# Side-chain replacements in a nanobody modelled against a carrier domain-containing protein

The target was a carrier domain-containing protein.

Target sequence: MTATWQDVRAWILRRNPELTEDDVDPETDIFESRIVDSLQFVELVLHIEELRGEMMEFTSVDLSAFRTLKDIEKNFLSV

Starting nanobody (the binder), numbered sequentially along the chain: DVQLVESGGGLVQPGGSLRLSCAASESISGVIFLAWYRQGPGEQRELVAVIEEGGTTDYADSVKGRFTISRDNAKNMVYLLMSNLRPEDTAVYYCNRLQSYPWGQGTQVTVSS

A model of the two together, with the target as the first chain:
Amino acid sequence: MTATWQDVRAWILRRNPELTEDDVDPETDIFESRIVDSLQFVELVLHIEELRGEMMEFTSVDLSAFRTLKDIEKNFLSV
Amino acid sequence: DVQLVESGGGLVQPGGSLRLSCAASESISGVIFLAWYRQGPGEQRELVAVIEEGGTTDYADSVKGRFTISRDNAKNMVYLLMSNLRPEDTAVYYCNRLQSYPWGQGTQVTVSS
């Protein structure tokens, strides 16, 4: 019911068919490692907003909350 | 609260070019992502181009090779240079930072044969 970090990983893998689950570590910075490019990162943020059902607004400082799959789950997907 | 105002749209023939501008009300230095989106008639808004503060850019497949996003932090401007325009590029174009509400009014681009 509630999305988890595994759901986010699945989303990433669908958009990057050359990657496997082993390539996307839940504690690796997904942006700085270039697992996702800038377009995919923005699309991911939009997708997370959709999963939450609430609007989100960020400054450059808030982007640290999206660095890893575990951070995304903790900050945006847990109840 | 940073306001972003789009301009530069218009009517253009297929194969033509336009440059869209986005003026920010405050400094965009330190804004990591700036992007152009578009919404065609009866369509959902789609992400078109992204530029990072460091200058890295990325594009939707539908516009890759035809559109160029740029930013001028000193002038608080974001630009979208569109070339080789097609009728399917007809849309209202929006400039925004990552997930900032409300959206601006946008600027209409119409590509008509």
């Amino acid at each position: 019911m509630t999305a988890t970090w595994q759901d986010v990983r699945a989303w990433i893998l669908r958009r990057n068919p050359e990657l496997t689950e082993d390539d996307v570590d839940p504690e690796t910075d997904i942006f700085e490692s270039r697992i996702v490019d800038s377009l995919q990162f923005v699309e991911l943020v939009l997708h997370i907003e959709e999963l939450r059902g609430e609007m989100m607004e960020f400054t450059s400082v808030d982007l640290s909350a999206f660095r890893t799959l575990k951070d995304i789950e903790k900050n945006f997907l847990s109840v | 609260d940073v306001q972003l105002v789009e301009s530069g749209g218009g009517l253009v023939q297929p194969g033509g070019s336009l440059r869209l501008s986005c003026a920010a009300s405050e400094s965009i230095s330190g804004v990591i992502f700036l992007a152009w989106y578009r919404q065609g008639p009866g369509e959902q808004r789609e992400l078109v181009a992204v530029i990072e503060e460091g200058g890295t850019t990325d594009y939707a497949d539908s516009v890759k090779g035809r559109f160029t996003i740029s930013r001028d932090n000193a002038k608080n401007m974001v630009y979208l240079l569109m070339s080789n325009l097609r009728p399917e590029d007809t849309a209202v174009y929006y400039c925004n930072r990552l997930q900032s509400y409300p959206w601006g009014q946008g600027t209409q681009v119409t590509v008509s044969s």

All structures and effects on binding described here were computed with a model, and none was measured.

## 1. Y101Q

Binder Y101, in CDR3, hydrogen-bonded to target E49, lay against E49 and M55, and made a backbone hydrogen bond to target E57. Replacing it with glutamine was predicted to be harmful. The design could not be placed reliably on the target. Glutamine can form hydrogen bonds, but it may be too short to reach E49 while also covering M55.

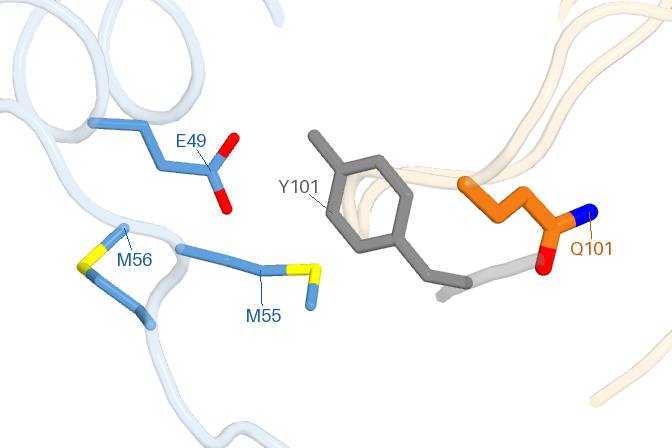
Y101Q with target E49, M55 and M56, with the old side chain in gray, the new one in orange and target residues in blue. Here and below, any dashes link polar atoms that lie close in one sampled model; the description keeps to bonds found in a majority of the models.

## 2. F33W

In CDR1, binder F33 sat against a largely hydrophobic patch formed by target F31, S38, F41, V42 and L63. With tryptophan here, the design scored below the parent, the best design so far, and its position on the target was uncertain. Tryptophan is also aromatic, so its extra bulk was the more likely problem.

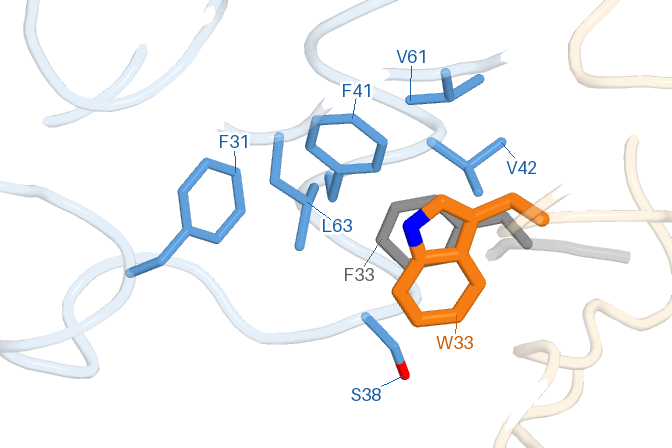
F33W with target F31, S38, F41, V42, V61 and L63.

## 3. D58Y

Binder D58, in CDR2, touched target L39 and held a negative charge near that of target D37. The change to tyrosine was expected to hurt, and no dependable complex emerged. Any benefit of removing the charge may have been outweighed by the difficulty of fitting a large ring beside D37 and L39.

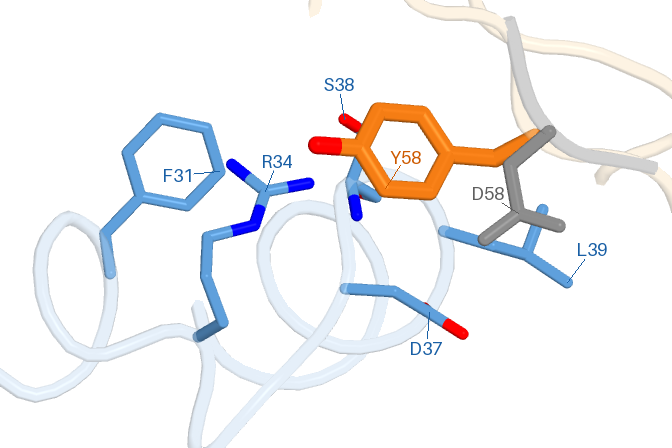
D58Y, overlaid on the parent's pose, with target F31, R34, D37, S38 and L39.

## 4. Q99S

Binder Q99, in CDR3, contacted target L46 and F58 and hydrogen-bonded to E49. Serine left predicted affinity about unchanged, and the parent was retained. S99 kept the E49 bond and the F58 contact but no longer reached L46. Elsewhere, binder L47 gained contact with target E43, while binder Y101 lost its interactions with E49. The full length of glutamine apparently offered little net advantage.

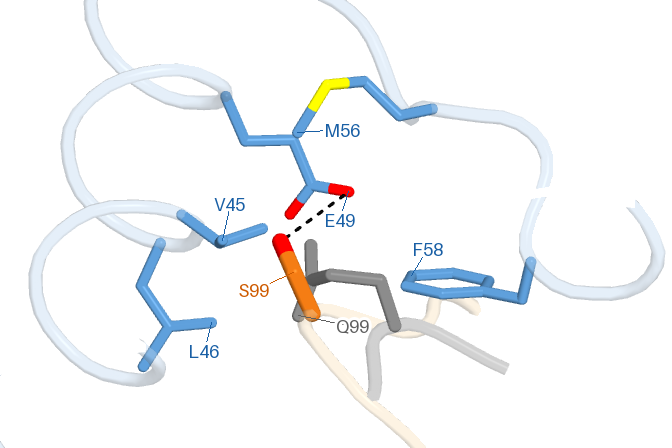
Q99S with target V45, L46, E49, M56 and F58.

## 5. L98R

The CDR3 residue L98 rested on V42 and V45, two nonpolar residues of a target helix. Predicted affinity fell when arginine took its place, and the model did not settle on a trustworthy arrangement. Valines cannot compensate a buried charge, which probably made arginine a poor match for this surface.

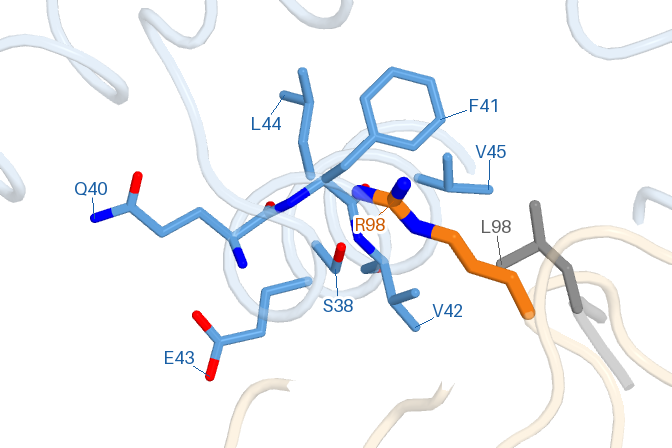
L98R, overlaid on the parent's pose, with target S38 and Q40 through V45.

## 6. S100G

Binder S100, also in CDR3, hydrogen-bonded to E57 in a target loop. The glycine design scored below the parent and had no well-defined binding mode. Glycine lacks the hydroxyl and makes the backbone more flexible, and either change could have loosened this part of CDR3.

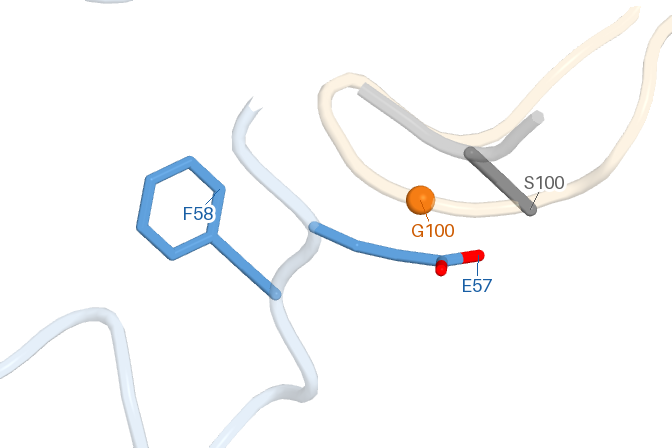
S100G, overlaid on the parent's pose, with target E57 and F58.

## 7. Q99L

Leucine replaced binder Q99, which touched target L46 and F58 and hydrogen-bonded to E49. The replacement was predicted to be helpful, and this design became the parent. L99 gave up the E49 bond, nestled against target V45, M56 and F58, and formed a backbone-to-backbone hydrogen bond with F58. Binder D58 also gained a hydrogen bond to the backbone of target S38. Leucine probably suited the nonpolar surface between the target's helix and loop, and may have seated CDR3 for backbone pairing.

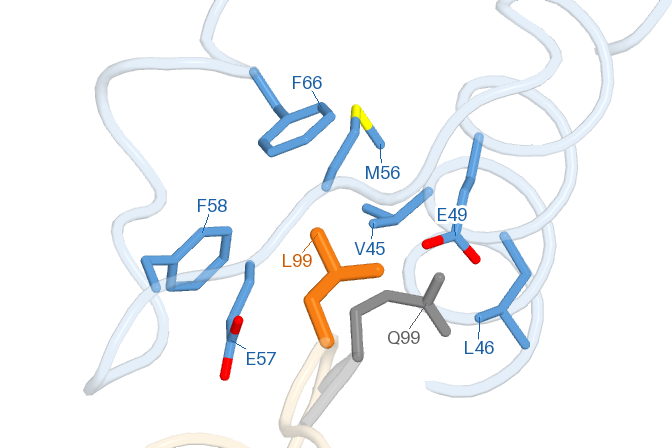
Q99L with target V45, L46, E49, M56, E57, F58 and F66.

## 8. Y101Q

Glutamine at position 101 was tested again, now in the Q99L parent, where Y101 hydrogen-bonded to target E49 and lay against M55 and E57. Predicted affinity fell sharply, and the complex again could not be modelled with confidence. With residue 99 no longer bonding to E49, the interface may have depended more heavily on residue 101 reaching it.

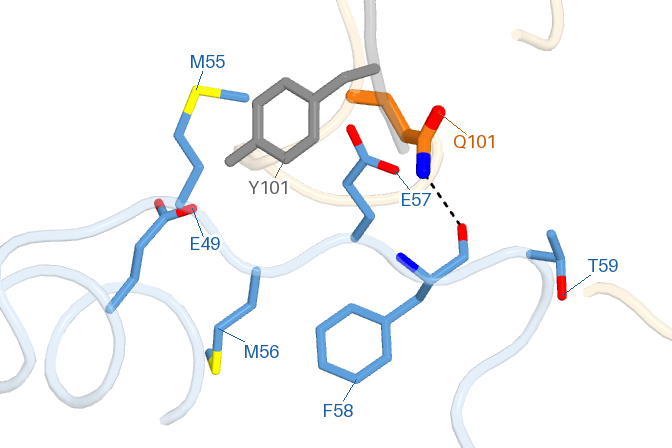
Y101Q with target E49 and M55 through T59.

## 9. Y101W

Binder Y101, with its bond to target E49 and its contacts with M55 and E57, was next replaced by tryptophan. This was expected to hurt, and the resulting placement was unreliable. An aromatic ring alone thus seemed insufficient. Tryptophan is wider and carries its hydrogen-bond donor in a different place, possibly out of line with E49.

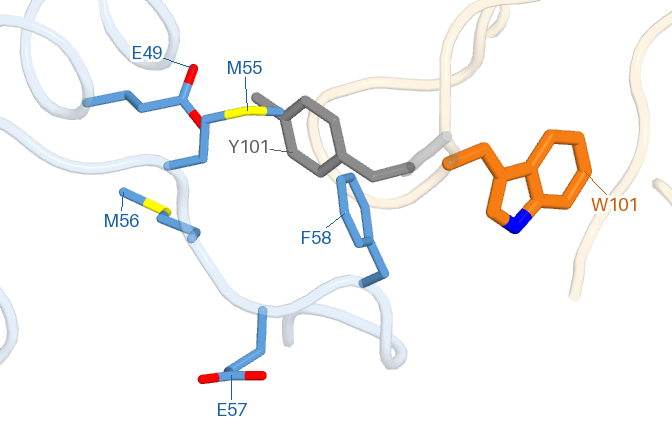
Y101W with target E49, M55, M56, E57 and F58.

## 10. D58N

In the parent, binder D58 touched target D37 and L39 and hydrogen-bonded to the S38 backbone, with its charge still close to that of D37. Asparagine raised predicted affinity, and D58N/Q99L was carried forward. N58 kept both contacts and hydrogen-bonded to S38, while binder Y37 and L98 each gained contact with target L46. The amide probably relieved charge repulsion while preserving the size and polarity of aspartate, which tyrosine had not preserved.

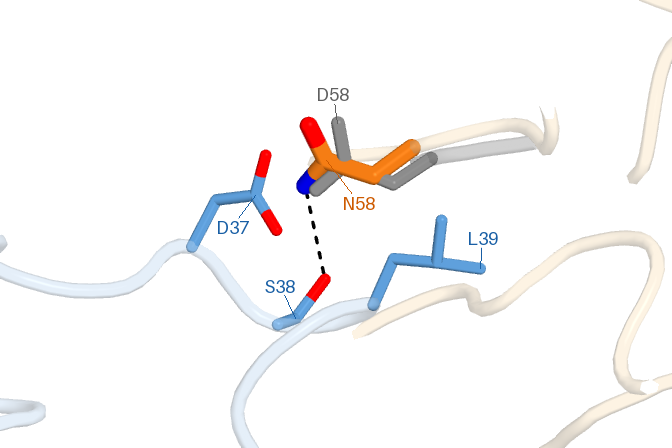
D58N with target D37, S38 and L39.

## 11. L99R

Binder L99 now lay against target V45, M56 and V61, with its backbone bonded to that of F58. The arginine design scored far below the parent. R99 formed a salt bridge with target E49 and touched L46 and F58, but the backbone bond and leucine's nonpolar contacts were gone. Binder L98 also traded contact with target L46 for F58. The salt bridge apparently could not make up for the altered seating of CDR3.

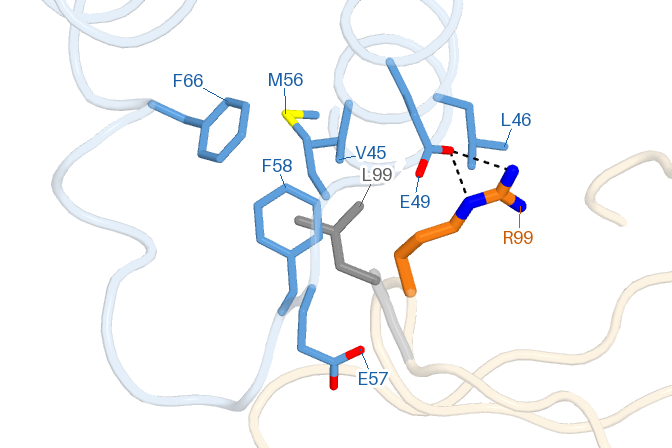
L99R with target V45, L46, E49, M56, E57, F58 and F66.

## 12. Y101R

Arginine was placed at binder position 101, where tyrosine bonded to target E49 and touched M55 and E57. The replacement was predicted to be harmless but brought no gain, so the parent stood. R101 made a salt bridge with E49 and kept the M55 contact. Its long side chain and charged tip seemed to stand in for the ring and hydroxyl of tyrosine.

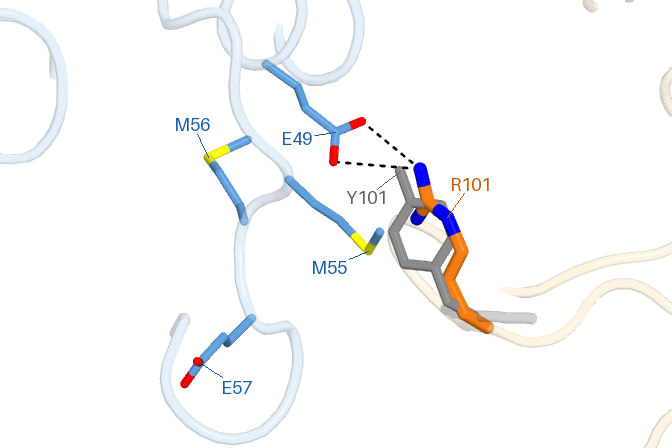
Y101R with target E49, M55, M56 and E57.

## 13. L98F

Binder L98 contacted V42, V45 and L46 along the target helix. With phenylalanine, predicted affinity fell. F98 touched target F41, V42, V45, F58 and L63 but not L46, which gained contact with binder L99 and lost it with binder Y37. The broader hydrophobic contact does not explain the decline, although the shifts around L46 suggest that the ring disturbed its neighbours.

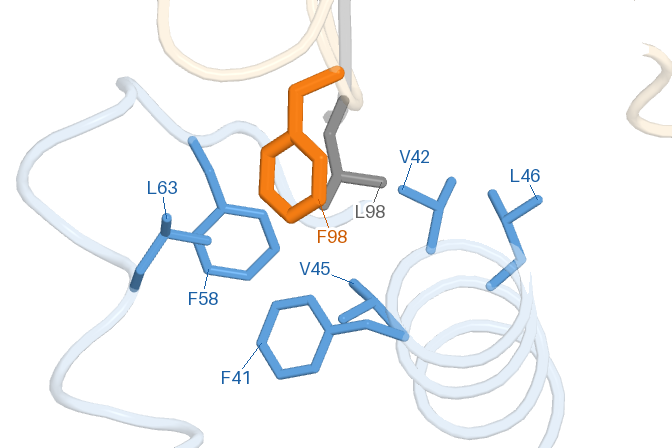
L98F with target F41, V42, V45, L46, F58 and L63.

## 14. L99M

Methionine was substituted for binder L99, which touched target V45, M56 and V61 and paired with the F58 backbone. The design scored about level with the parent and was not adopted. M99 contacted V45 and F58 without the backbone bond, and binder L98 lost contact with target L46. A flexible nonpolar side chain of similar size appeared adequate, so the backbone bond was probably not essential by itself.

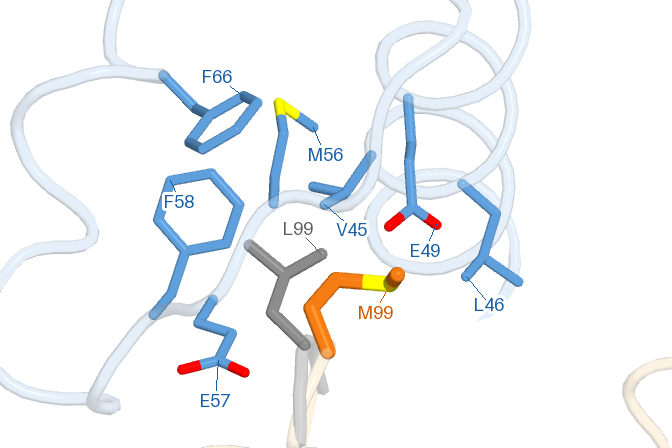
L99M with target V45, L46, E49, M56, E57, F58 and F66.

## 15. Y101K

Lysine replaced binder Y101, the hydrogen-bond partner of target E49 and neighbour of M55 and E57. Predicted affinity held roughly steady, and tyrosine was kept. Like arginine, K101 formed a salt bridge with E49 and lay against M55. The tolerated residues all reached both, suggesting that this pairing mattered more than aromaticity.

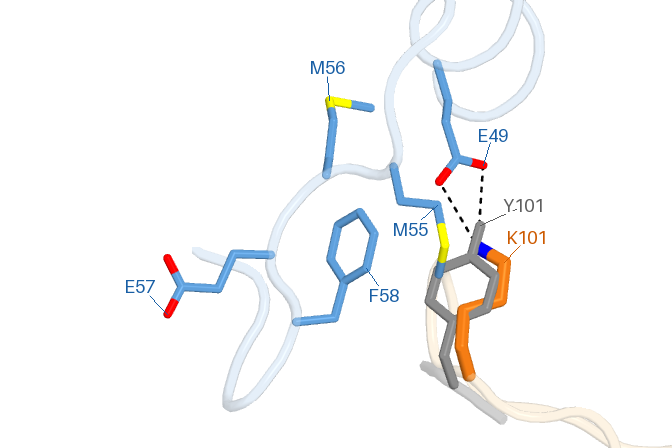
Y101K with target E49, M55, M56, E57 and F58.

## 16. L99Y

Binder L99, set against target V45, M56 and V61 and backbone-bonded to F58, was changed to tyrosine. This was predicted to be strongly harmful. Y99 touched V45, L46 and E49 and hydrogen-bonded to E49, but lost leucine's interactions with the target loop. Binder F33 also lost contact with target V42, as did binder L98 with L46. As with arginine, a large side chain directed toward E49 seemed to unsettle the surrounding fit.

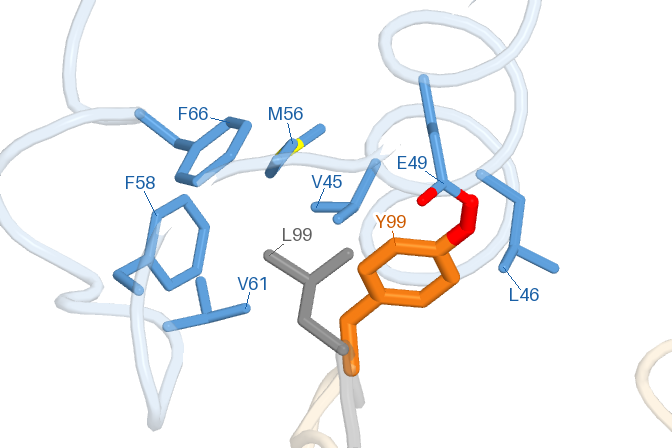
L99Y with target V45, L46, E49, M56, F58, V61 and F66.

## 17. F33L

Binder F33, whose ring contacted target F31, S38, F41, V42 and L63, was replaced by leucine. The change was expected to help, and it was kept. Of the old contacts, L33 retained only F41, but it also touched target S60 and made a backbone hydrogen bond to it. Neighbouring binder I32 gained contacts with target S60 and V61 and a backbone-to-backbone bond with S60. In CDR3, L98 lost contact with target L46, and L99 with V45. The smaller side chain probably let CDR1 approach the target loop, consistent with the poorer prediction for bulky tryptophan.

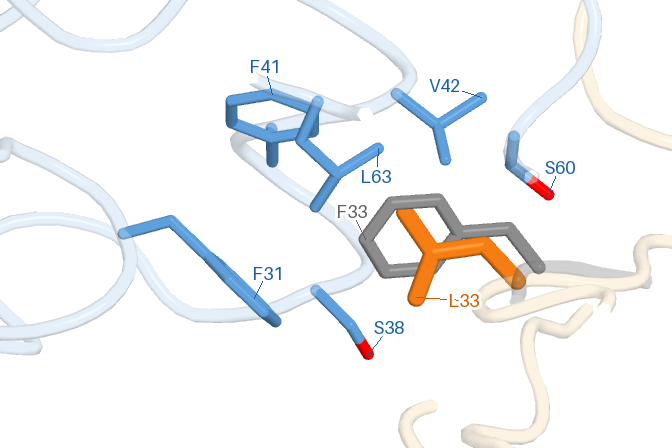
F33L with target F31, S38, F41, V42, S60 and L63.

## Final design and the target's preferences

The best design overall was F33L/D58N/Q99L. It scored far above the starting nanobody, and its interface was predicted with confidence.

Final sequence: DVQLVESGGGLVQPGGSLRLSCAASESISGVILLAWYRQGPGEQRELVAVIEEGGTTNYADSVKGRFTISRDNAKNMVYLLMSNLRPEDTAVYYCNRLLSYPWGQGTQVTVSS

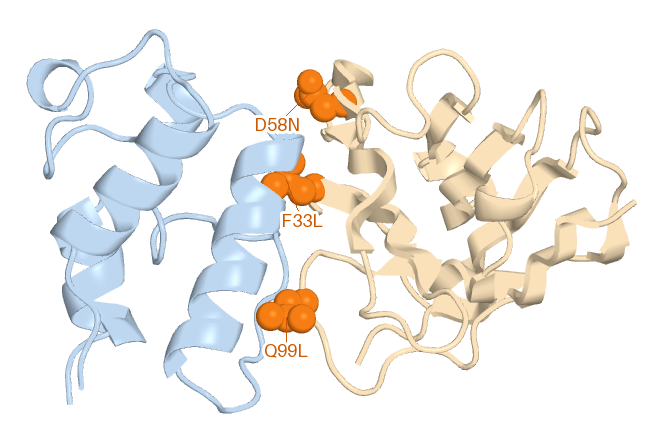
The whole final complex, with the target in pale blue, the binder in pale orange and side chains that differ from the start as orange spheres.

The predictions favored medium-sized aliphatic side chains against the target's hydrophobic face. In the final model, binder L33 met target F41, L98 met V42, V45 and F58, and L99 met L46 and M56. Methionine was an acceptable alternative at 99. Binder L47 and V50, which were never varied, covered target L39 and V42. The adjoining target loop supplied hydrogen bonds to the binder's backbone, with S60 engaging I32, L33 and R97, F58 engaging L99, and E57 engaging Y101.

At the polar edges, the predictions favored a small neutral amide at binder 58, beside target D37 and S38, and serine at 100, bonded to target E57. Position 101 needed a side chain able to bond to target E49 while lying on M55, with tyrosine, arginine and lysine about equivalent. Binder E52, also never varied, formed a salt bridge with target R34.

Residues to avoid, by these predictions, were tryptophan at 33, aspartate or tyrosine at 58, arginine or phenylalanine at 98, arginine or tyrosine at 99, glycine at 100, and glutamine or tryptophan at 101. Overall, the predictions favored side chains sized to fit the site, and extra bulk or a new salt bridge did not by itself raise predicted affinity.